User: The target is an Immunity protein 63 domain-containing protein from Enterobacterales, possibly a single domain of it, and the binder is an antibody Fv.

Target: MATPYLEIHGKEYHFIVNERGTEIARKVTLSDDEILYWFVECGVVGLATKYAAMNSSPEKEFRDVYFRKQYSLMLSIKPEWATRKHKEFTEILSA

Starting design: VH: QVQLVQSGAEVKKPGASVKVSCKASGYTFTKYNIHWVRQAPGQGLEWMGYIKPKNGETKYNEKFRGKATMTSDTSASTAYMELSSLRSDDTAVYYCARDAGFLYGFPYWGQGTTVTVSS VL: DIVMTQSPSTLSASVGDRVTITCKASQDIEIGLAWYQQKPGKAPKLLISDASVLQSGVPSRFSGSGSGTEFTLTISSLQPDDFATYFCQQYGTPPFTFGQGTKLEIK

Modelled complex:
């Protein structure tokens, strides 16, 4: 799995994912908060995936454990980012 | 504005059944689950279970399995709970409550339905 | 089932006091805890979700803290409107059990 990295072009933050020399994703923002969110989110997703793999059960489905762990990790870092995850997960679960 | 409106008070004899309704308005009914909570006179709150209106899936507190049956009618935006084989210790206020998606806690409650079981 | 134990069962206090109500879970529930206020004849009102997240429209004098097995609800300066019964609820593992309640009375 390719690790994302940062390029700075003037005032633009570029969040870039390369795989085997090929750029497979690029996101651009002017916001310090947004670029930090994207990088923190990558780490949170990784930690939550490992946690859910070890802590899911017939009573606690993988996806629920995974989403809740992402939320709790974000809450410990920045409450506004946790609110953002809550909205995102509510939309996914209600679809 | 989210609102849950429950059916009126019921007086029943032991052995009868009762069906309490909970009509939802102000949101997309299938987006959130409806929980049922019991409160006996002067007592605390007991979670009874929930229904997912989206697909009819239910989860019961095992204490109430066989006693309570939860259903919903998506076209009427209404959830139902039926209590069977009523006994005097089923006398309580029964609340419906809507959850908040994956975040826990019940931000919206019905006004409660008093069910009285007397011989 | 996860047992939720509240303390104290009854608390007498005066307007302006700082009060703390505790809730102890028999198993680790991380932050999966809510606090409710209930007045006689009324449905419970959600105050705090996920141990510490204050609900919209709830006064800032209410706060929640804790994780794992021990949780607190704090009212920093009691107002007349705050005399009520308070419940915690866990929702980490079904059944989503409530504590037995804490009645907050005027002294």
């Amino acid at each position: 799995m390719a690790t994302p990295y940062l390029e700075i072009h003037g005032k633009e933050y570029h969040f870039i994912v390369n795989e085997r020399g090929t750029e497979i994703a690029r996101k651009v923002t002017l916001s310090d908060d947004e670029i930090l969110y994207w990088f923190v989110e990558c780490g949170v997703v990784g930690l939550a995936t490992k946690y859910a793999a070890m802590n899911s059960s017939p009573e606690k489905e993988f996806r629920d454990v995974y989403f809740r762990k992402q939320y709790s990790l974000m809450l410990s870092i920045k409450p506004e980012w946790a609110t953002r995850k809550h909205k995102e997960f509510t939309e996914i679960l209600s679809a | 504005q989210v609102q849950l409106v429950q059916s009126g008070a019921e007086v029943k004899k032991p052995g009868a059944s009762v069906k309490v309704s909970c009509k939802a308005s102000g949101y997309t009914f299938t987006k959130y689950n409806i929980h049922w909570v019991r409160q006996a006179p002067g007592q605390g709150l007991e979670w009874m279970g929930y229904i997912k209106p989206k697909n009819g899936e239910t989860k019961y507190n095992e204490k109430f399995r066989g006693k309570a049956t939860m259903t919903s009618d998506t076209s009427a935006s209404t959830a139902y709970m039926e209590l069977s084989s009523l006994r005097s210790d089923d006398t309580a206020v029964y609340y419906c409550a809507r959850d908040a998606g994956f975040l826990y806690g019940f931000p919206y409650w019905g006004q409660g339905t008093t069910v009285t079981v007397s011989s | 089932d996860i047992v939720m134990t509240q303390s104290p069962s009854t608390l007498s206090a005066s307007v302006g006091d700082r009060v703390t109500i505790t809730c102890k879970a028999s198993q680790d529930i991380e932050i999966g805890l809510a606090w409710y206020q209930q007045k006689p004849g009324k449905a419970p009102k959600l105050l705090i979700s996920d141990a510490s997240v204050l609900q919209s429209g709830v006064p800032s004098r209410f706060s929640g803290s804790g994780s794992g097995t021990e949780f607190t609800l704090t009212i920093s300066s009691l107002q007349p409107d705050d005399f009520a019964t308070y419940f915690c609820q866990q929702y980490g593992t079904p059944p989503f059990t409530f504590g037995q309640g804490t009645k907050l009375e005027i002294k």

How does this design sit on the target?

Model: In CDR-H3, heavy F102 lies among the target's helical residues F67, R68, Y71, H86, F89 and L93. Heavy K31 forms a salt bridge with target E91, and heavy K54 reaches the target's C-terminus. Light E30 pairs with target K69, while light I31, D50 and V53 rest against target S72, Y71 and L75, respectively. Numbering runs sequentially along each chain.

All structures and effects on binding here are computed by a prediction model, not measured.

User: What does light D50Y do in the first trial?

Model: Predicted affinity falls. The aspartate rests against target Y71, and with tyrosine the antibody has no reliable placement. A large ring may not fit there.

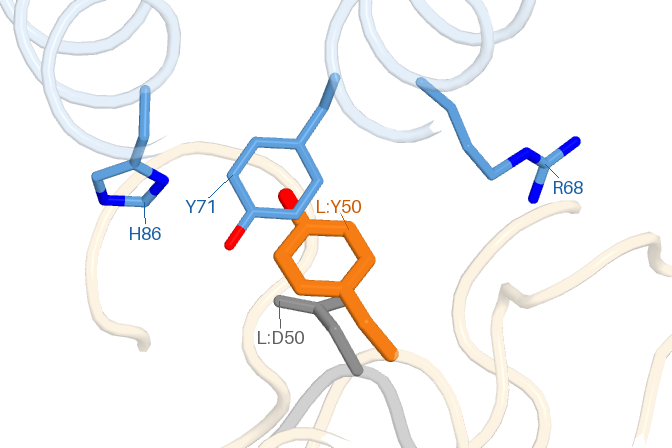
Light D50Y near target R68, Y71 and H86, with the old side chain gray, the new one orange and target residues blue. Throughout, dashed lines are the polar contacts of just the one model drawn; the description keeps to bonds found in a majority of the models.

User: What about heavy K31L/L103K with light E30M?

Model: The combination is predicted to weaken binding. It removes the charges that pair with target E91 and K69, and puts a charge where leucine meets target Y71 and H86. Any of these could hurt, and the complex is too uncertain to separate them.

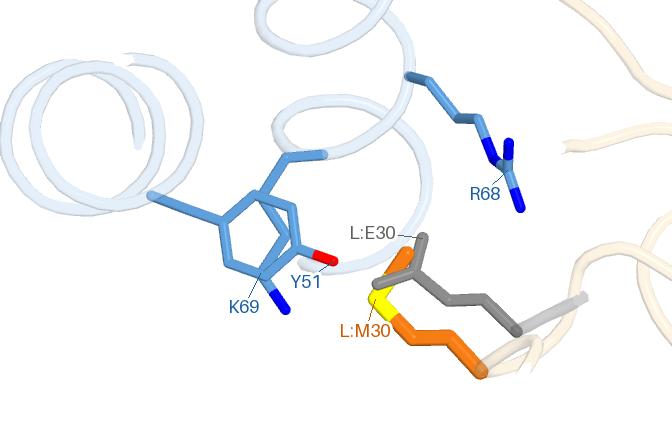
Light E30M with target Y51, R68 and K69.

User: And heavy A100Y/L103S/Y104W?

Model: This variant is inferior by the score. In the parent sequence, the heavy A100 backbone hydrogen-bonds to target H86, heavy L103 lies against Y71 and H86, and heavy Y104 against R68. No dependable binding mode emerges, perhaps because the larger side chains crowd the loop.

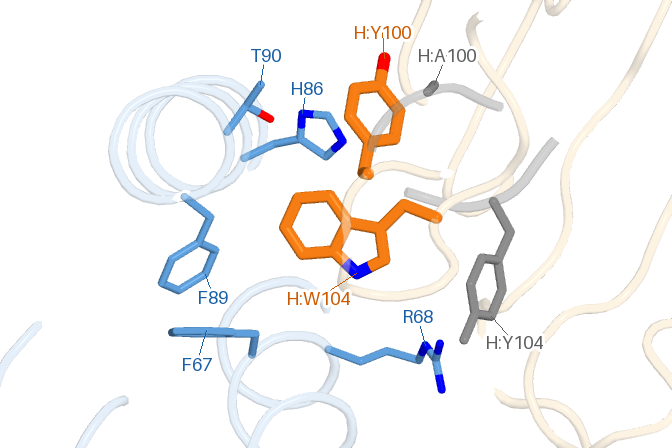
Heavy A100Y/Y104W with target F67, R68, H86, F89 and T90.

User: How does heavy L103N fare?

Model: Predicted affinity rises, and this becomes the parent sequence. Leucine packs against target Y71 and H86, whereas the polar asparagine only grazes R68. These contacts do not explain the gain.

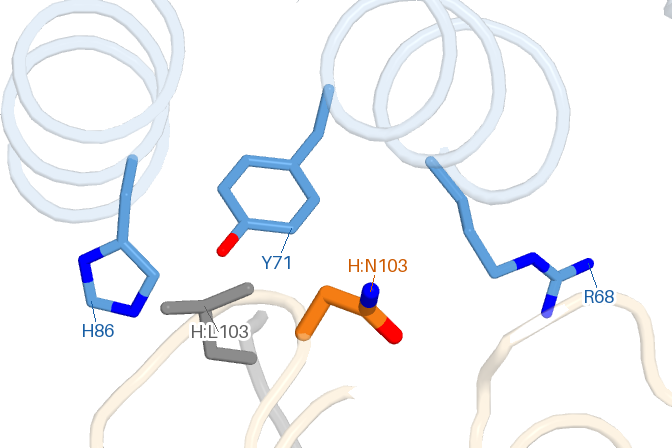
Heavy L103N beside target R68, Y71 and H86.

User: What happens with light D50M?

Model: Predicted affinity falls sharply. In the current parent sequence, the aspartate both touches target Y71 and hydrogen-bonds to it. Methionine is a poor hydrogen-bond partner, and the variant cannot be placed with confidence. Together with light D50Y, this suggests a need for a short, polar side chain.

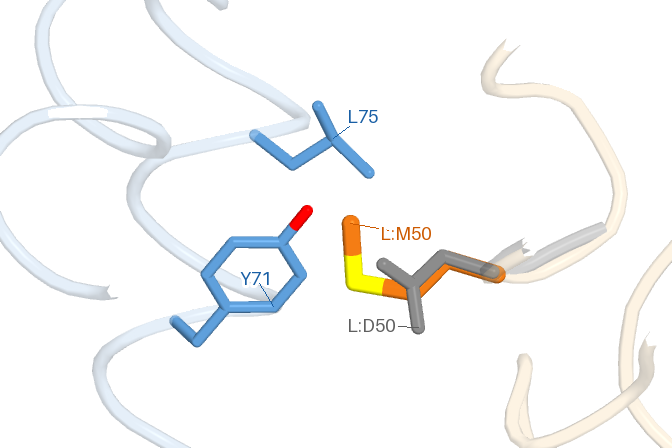
Light D50M, laid onto the earlier design's pose, with target Y71 and L75.

User: And heavy K52W with light T93W?

Model: The pair is far inferior by the score. Heavy K52 has no consistent partner, and light T93 leans on target K60. The tryptophans may be too bulky, but the unresolved pose does not show which is responsible.

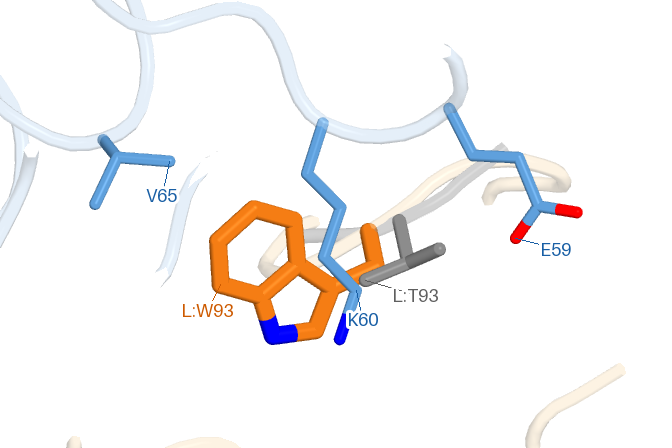
Light T93W near target E59, K60 and V65.

User: What does light E30Q do?

Model: Predicted affinity is about unchanged, so the parent sequence stays. Glutamate hydrogen-bonds to target Y51 and forms a salt bridge with K69. Neutral glutamine instead lies against target Y51, R68 and K69 and bonds to the V65 backbone. Elsewhere, light T93 gains contact with target E59, and heavy K54 loses its bond to target A95. The new contacts seem to offset the lost ones.

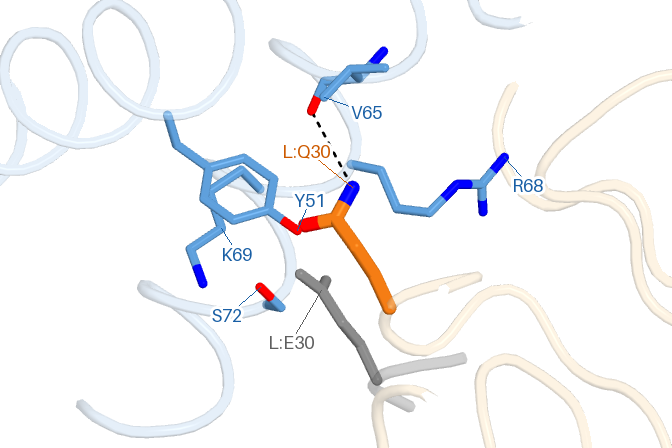
Light E30Q with target Y51, V65, R68, K69 and S72.

User: And heavy K54L?

Model: It is roughly level by the score and is not kept. Lysine touches target S94 and A95 and hydrogen-bonds to their backbone, while leucine retains only the packing against S94. Those bonds appear dispensable.

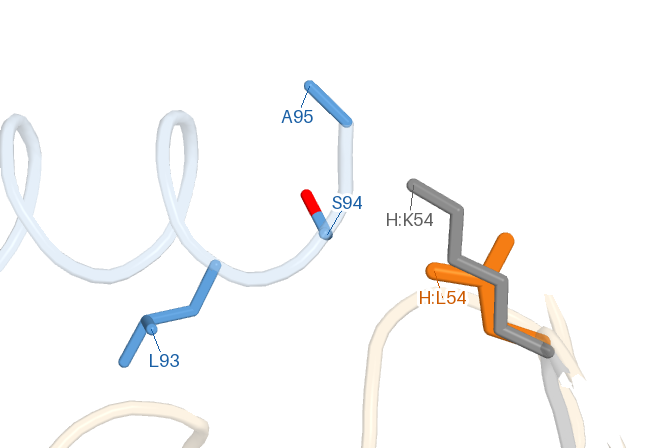
Heavy K54L beside target L93, S94 and A95.

User: How about light I31Y/D50F/G92Q?

Model: These substitutions are predicted to weaken binding greatly. In the parent sequence, light I31 touches target S72, light D50 bonds to target Y71, and the light G92 backbone bonds to target R68. The variant finds no convincing pose. Losing the aspartate is a plausible cause given the earlier trials, though all three side chains grow.

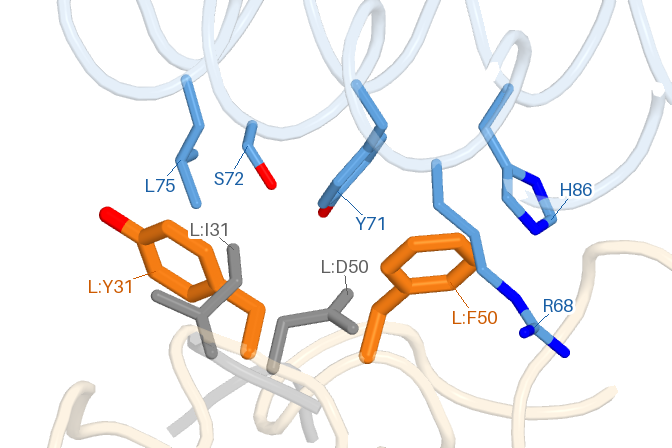
Light I31Y/D50F with target R68, Y71, S72, L75 and H86.

User: What about heavy K54Y?

Model: Predicted affinity falls steeply. Lysine's contacts with target S94 and A95 give way to an uncertain complex. Since leucine is tolerated, the rigid ring is a likelier problem than the missing charge.

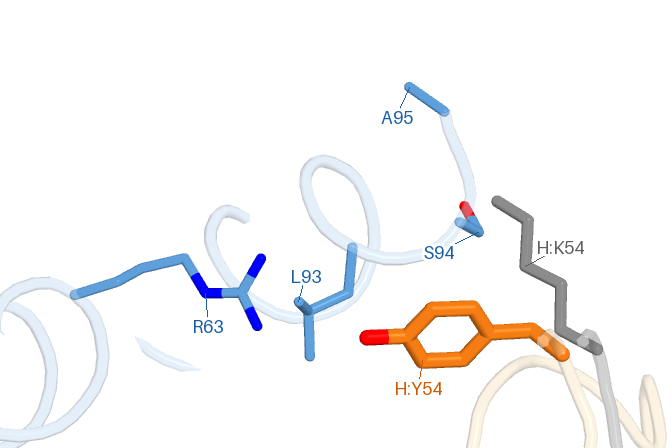
Heavy K54Y with target R63, L93, S94 and A95.

User: And light V53N?

Model: It is inferior by the score. Valine makes a hydrophobic contact with target L75, which a polar amide probably suits less well. The variant's own contacts cannot be read reliably.

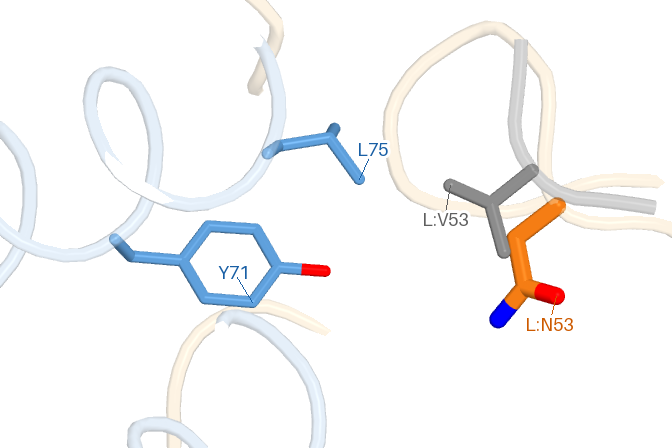
Light V53N near target Y71 and L75.

User: What comes of heavy G101S with light E30H/T93Q?

Model: Predicted affinity falls a long way. Beforehand, heavy G101 skims target T90, light E30 engages target Y51 and K69, and light T93 meets target K60. Histidine may fit the glutamate's site poorly, but without a trustworthy pose no single substitution can be blamed.

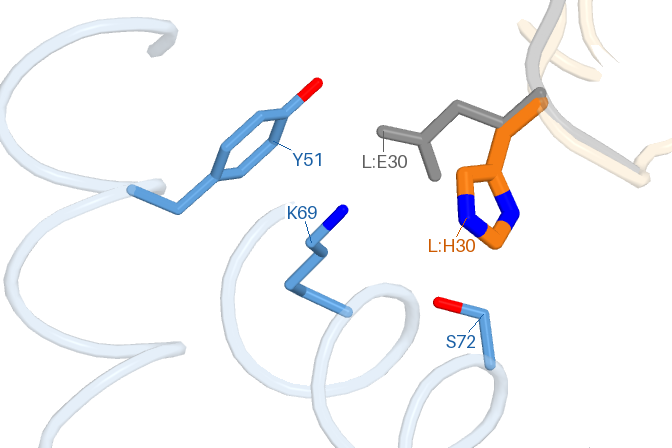
Light E30H, laid onto the earlier design's pose, with target Y51, K69 and S72.

User: And light S52T/G92F/P94A?

Model: This set is predicted to strengthen binding, and all three substitutions carry forward. Light F92 keeps the backbone hydrogen bond to target R68 and adds packing against K60. Light T52 brushes target L75, where serine had no stable contact, and light A94 gives up proline's faint touch on target E59. The salt bridge from light E30 to target K69 and the packing of heavy K54 against target A95 are lost. A ring lying along lysine's hydrocarbon stem could explain the gain, but the trial does not isolate it.

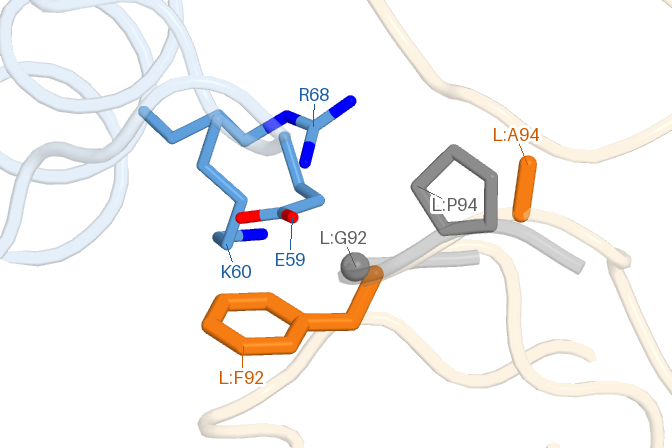
Light G92F/P94A with target E59, K60 and R68.

User: What does heavy F102L do?

Model: Predicted affinity falls. Phenylalanine contacts target F67, R68, Y71, H86 and F89, and its backbone bonds to H86 and T90. Leucine reaches only target F67, F89 and L93. Heavy Y104 and light Y91 pick up target R68, while light T93 loses a hydrogen bond to target K60. The broad aromatic ring apparently fills this pocket better.

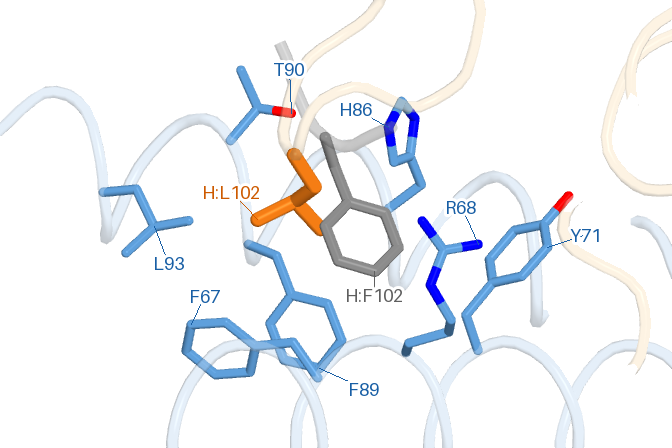
Heavy F102L among target F67, R68, Y71, H86, F89, T90 and L93.

User: How about heavy G101S/N103L?

Model: The pair is superior by the score and enters the parent sequence. Serine settles against target T90, which glycine hardly reached, and leucine trades asparagine's glancing contact with target R68 for packing against Y71 and H86. Heavy F102 gains target L93 but loses its bond to T90, and heavy K54 shifts a bond from target S94 to L93. Heavy Y104 gains target R68, and light I31 leaves target Y71.

Closer packing may explain the result. However, asparagine outranked leucine earlier, so either serine supplies the gain or the preference at heavy 103 depends on its surroundings.

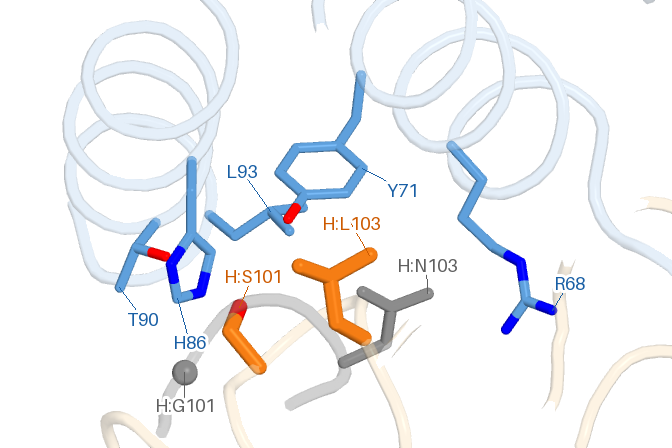
Heavy G101S/N103L with target R68, Y71, H86, T90 and L93.

User: And heavy G105Y?

Model: Predicted affinity rises, and the substitution is kept. Glycine has no lasting target contact, and tyrosine only just reaches target H86. Light D50 gains target L75, the light F92 backbone bonds to target R68 in place of K60, and heavy Y104 leaves target R68. So little direct contact suggests an indirect effect, perhaps on the loop's shape.

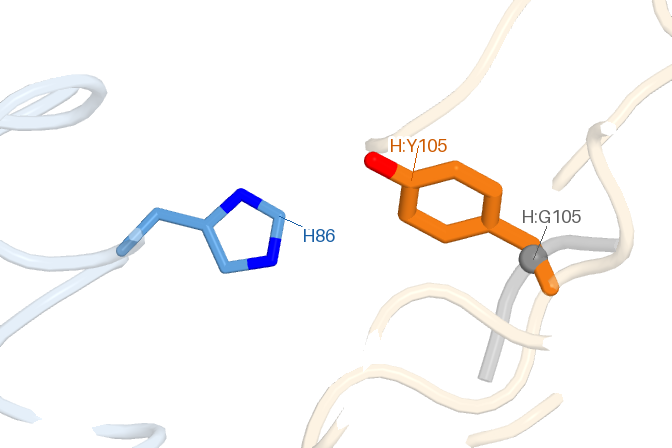
Heavy G105Y beside target H86.

User: What about heavy N33G?

Model: Predicted binding holds about steady, and the parent sequence is retained. Neither residue contacts the target consistently, which fits the neutral result.

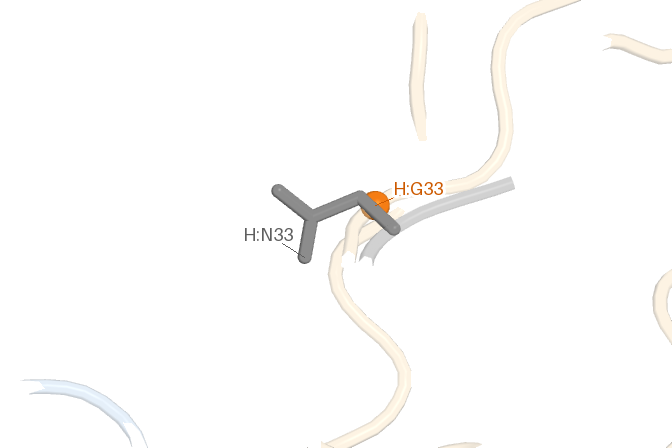
Heavy N33G, with no target residue close enough to be drawn.

User: Which design ranks best overall?

Model: It carries heavy G101S/G105Y and light S52T/G92F/P94A, with heavy 103 back at leucine. It is far superior to the start by the score, and its interface is confidently predicted.

Final design: VH: QVQLVQSGAEVKKPGASVKVSCKASGYTFTKYNIHWVRQAPGQGLEWMGYIKPKNGETKYNEKFRGKATMTSDTSASTAYMELSSLRSDDTAVYYCARDASFLYYFPYWGQGTTVTVSS VL: DIVMTQSPSTLSASVGDRVTITCKASQDIEIGLAWYQQKPGKAPKLLISDATVLQSGVPSRFSGSGSGTEFTLTISSLQPDDFATYFCQQYFTAPFTFGQGTKLEIK

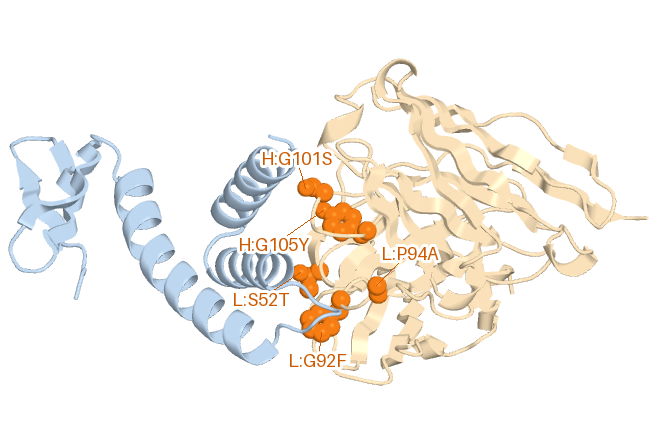
The whole final complex, with the target pale blue, the binder pale orange and side chains that differ from the start as orange spheres.

User: What does this target want from a binder?

Model: The predictions favor an aromatic heavy F102 in the pocket lined by target F67, Y71, H86 and F89, a short, polar light D50 at target Y71, and a hydrophobic light V53 at target L75. They also favor tyrosine at heavy 105. A small heavy S101 against target T90, a hydrophobic heavy L103 and an aromatic light F92 near target R68 are supported only within combinations.

The modelled interface keeps salt bridges from heavy K31 to target E91 and from light E30 to target K69, although glutamine serves about as well at light 30. Heavy 54 accepts lysine or leucine. The predictions argue against tyrosine there, large nonpolar or aromatic residues at light 50, asparagine at light 53, and shrinking heavy F102 to leucine.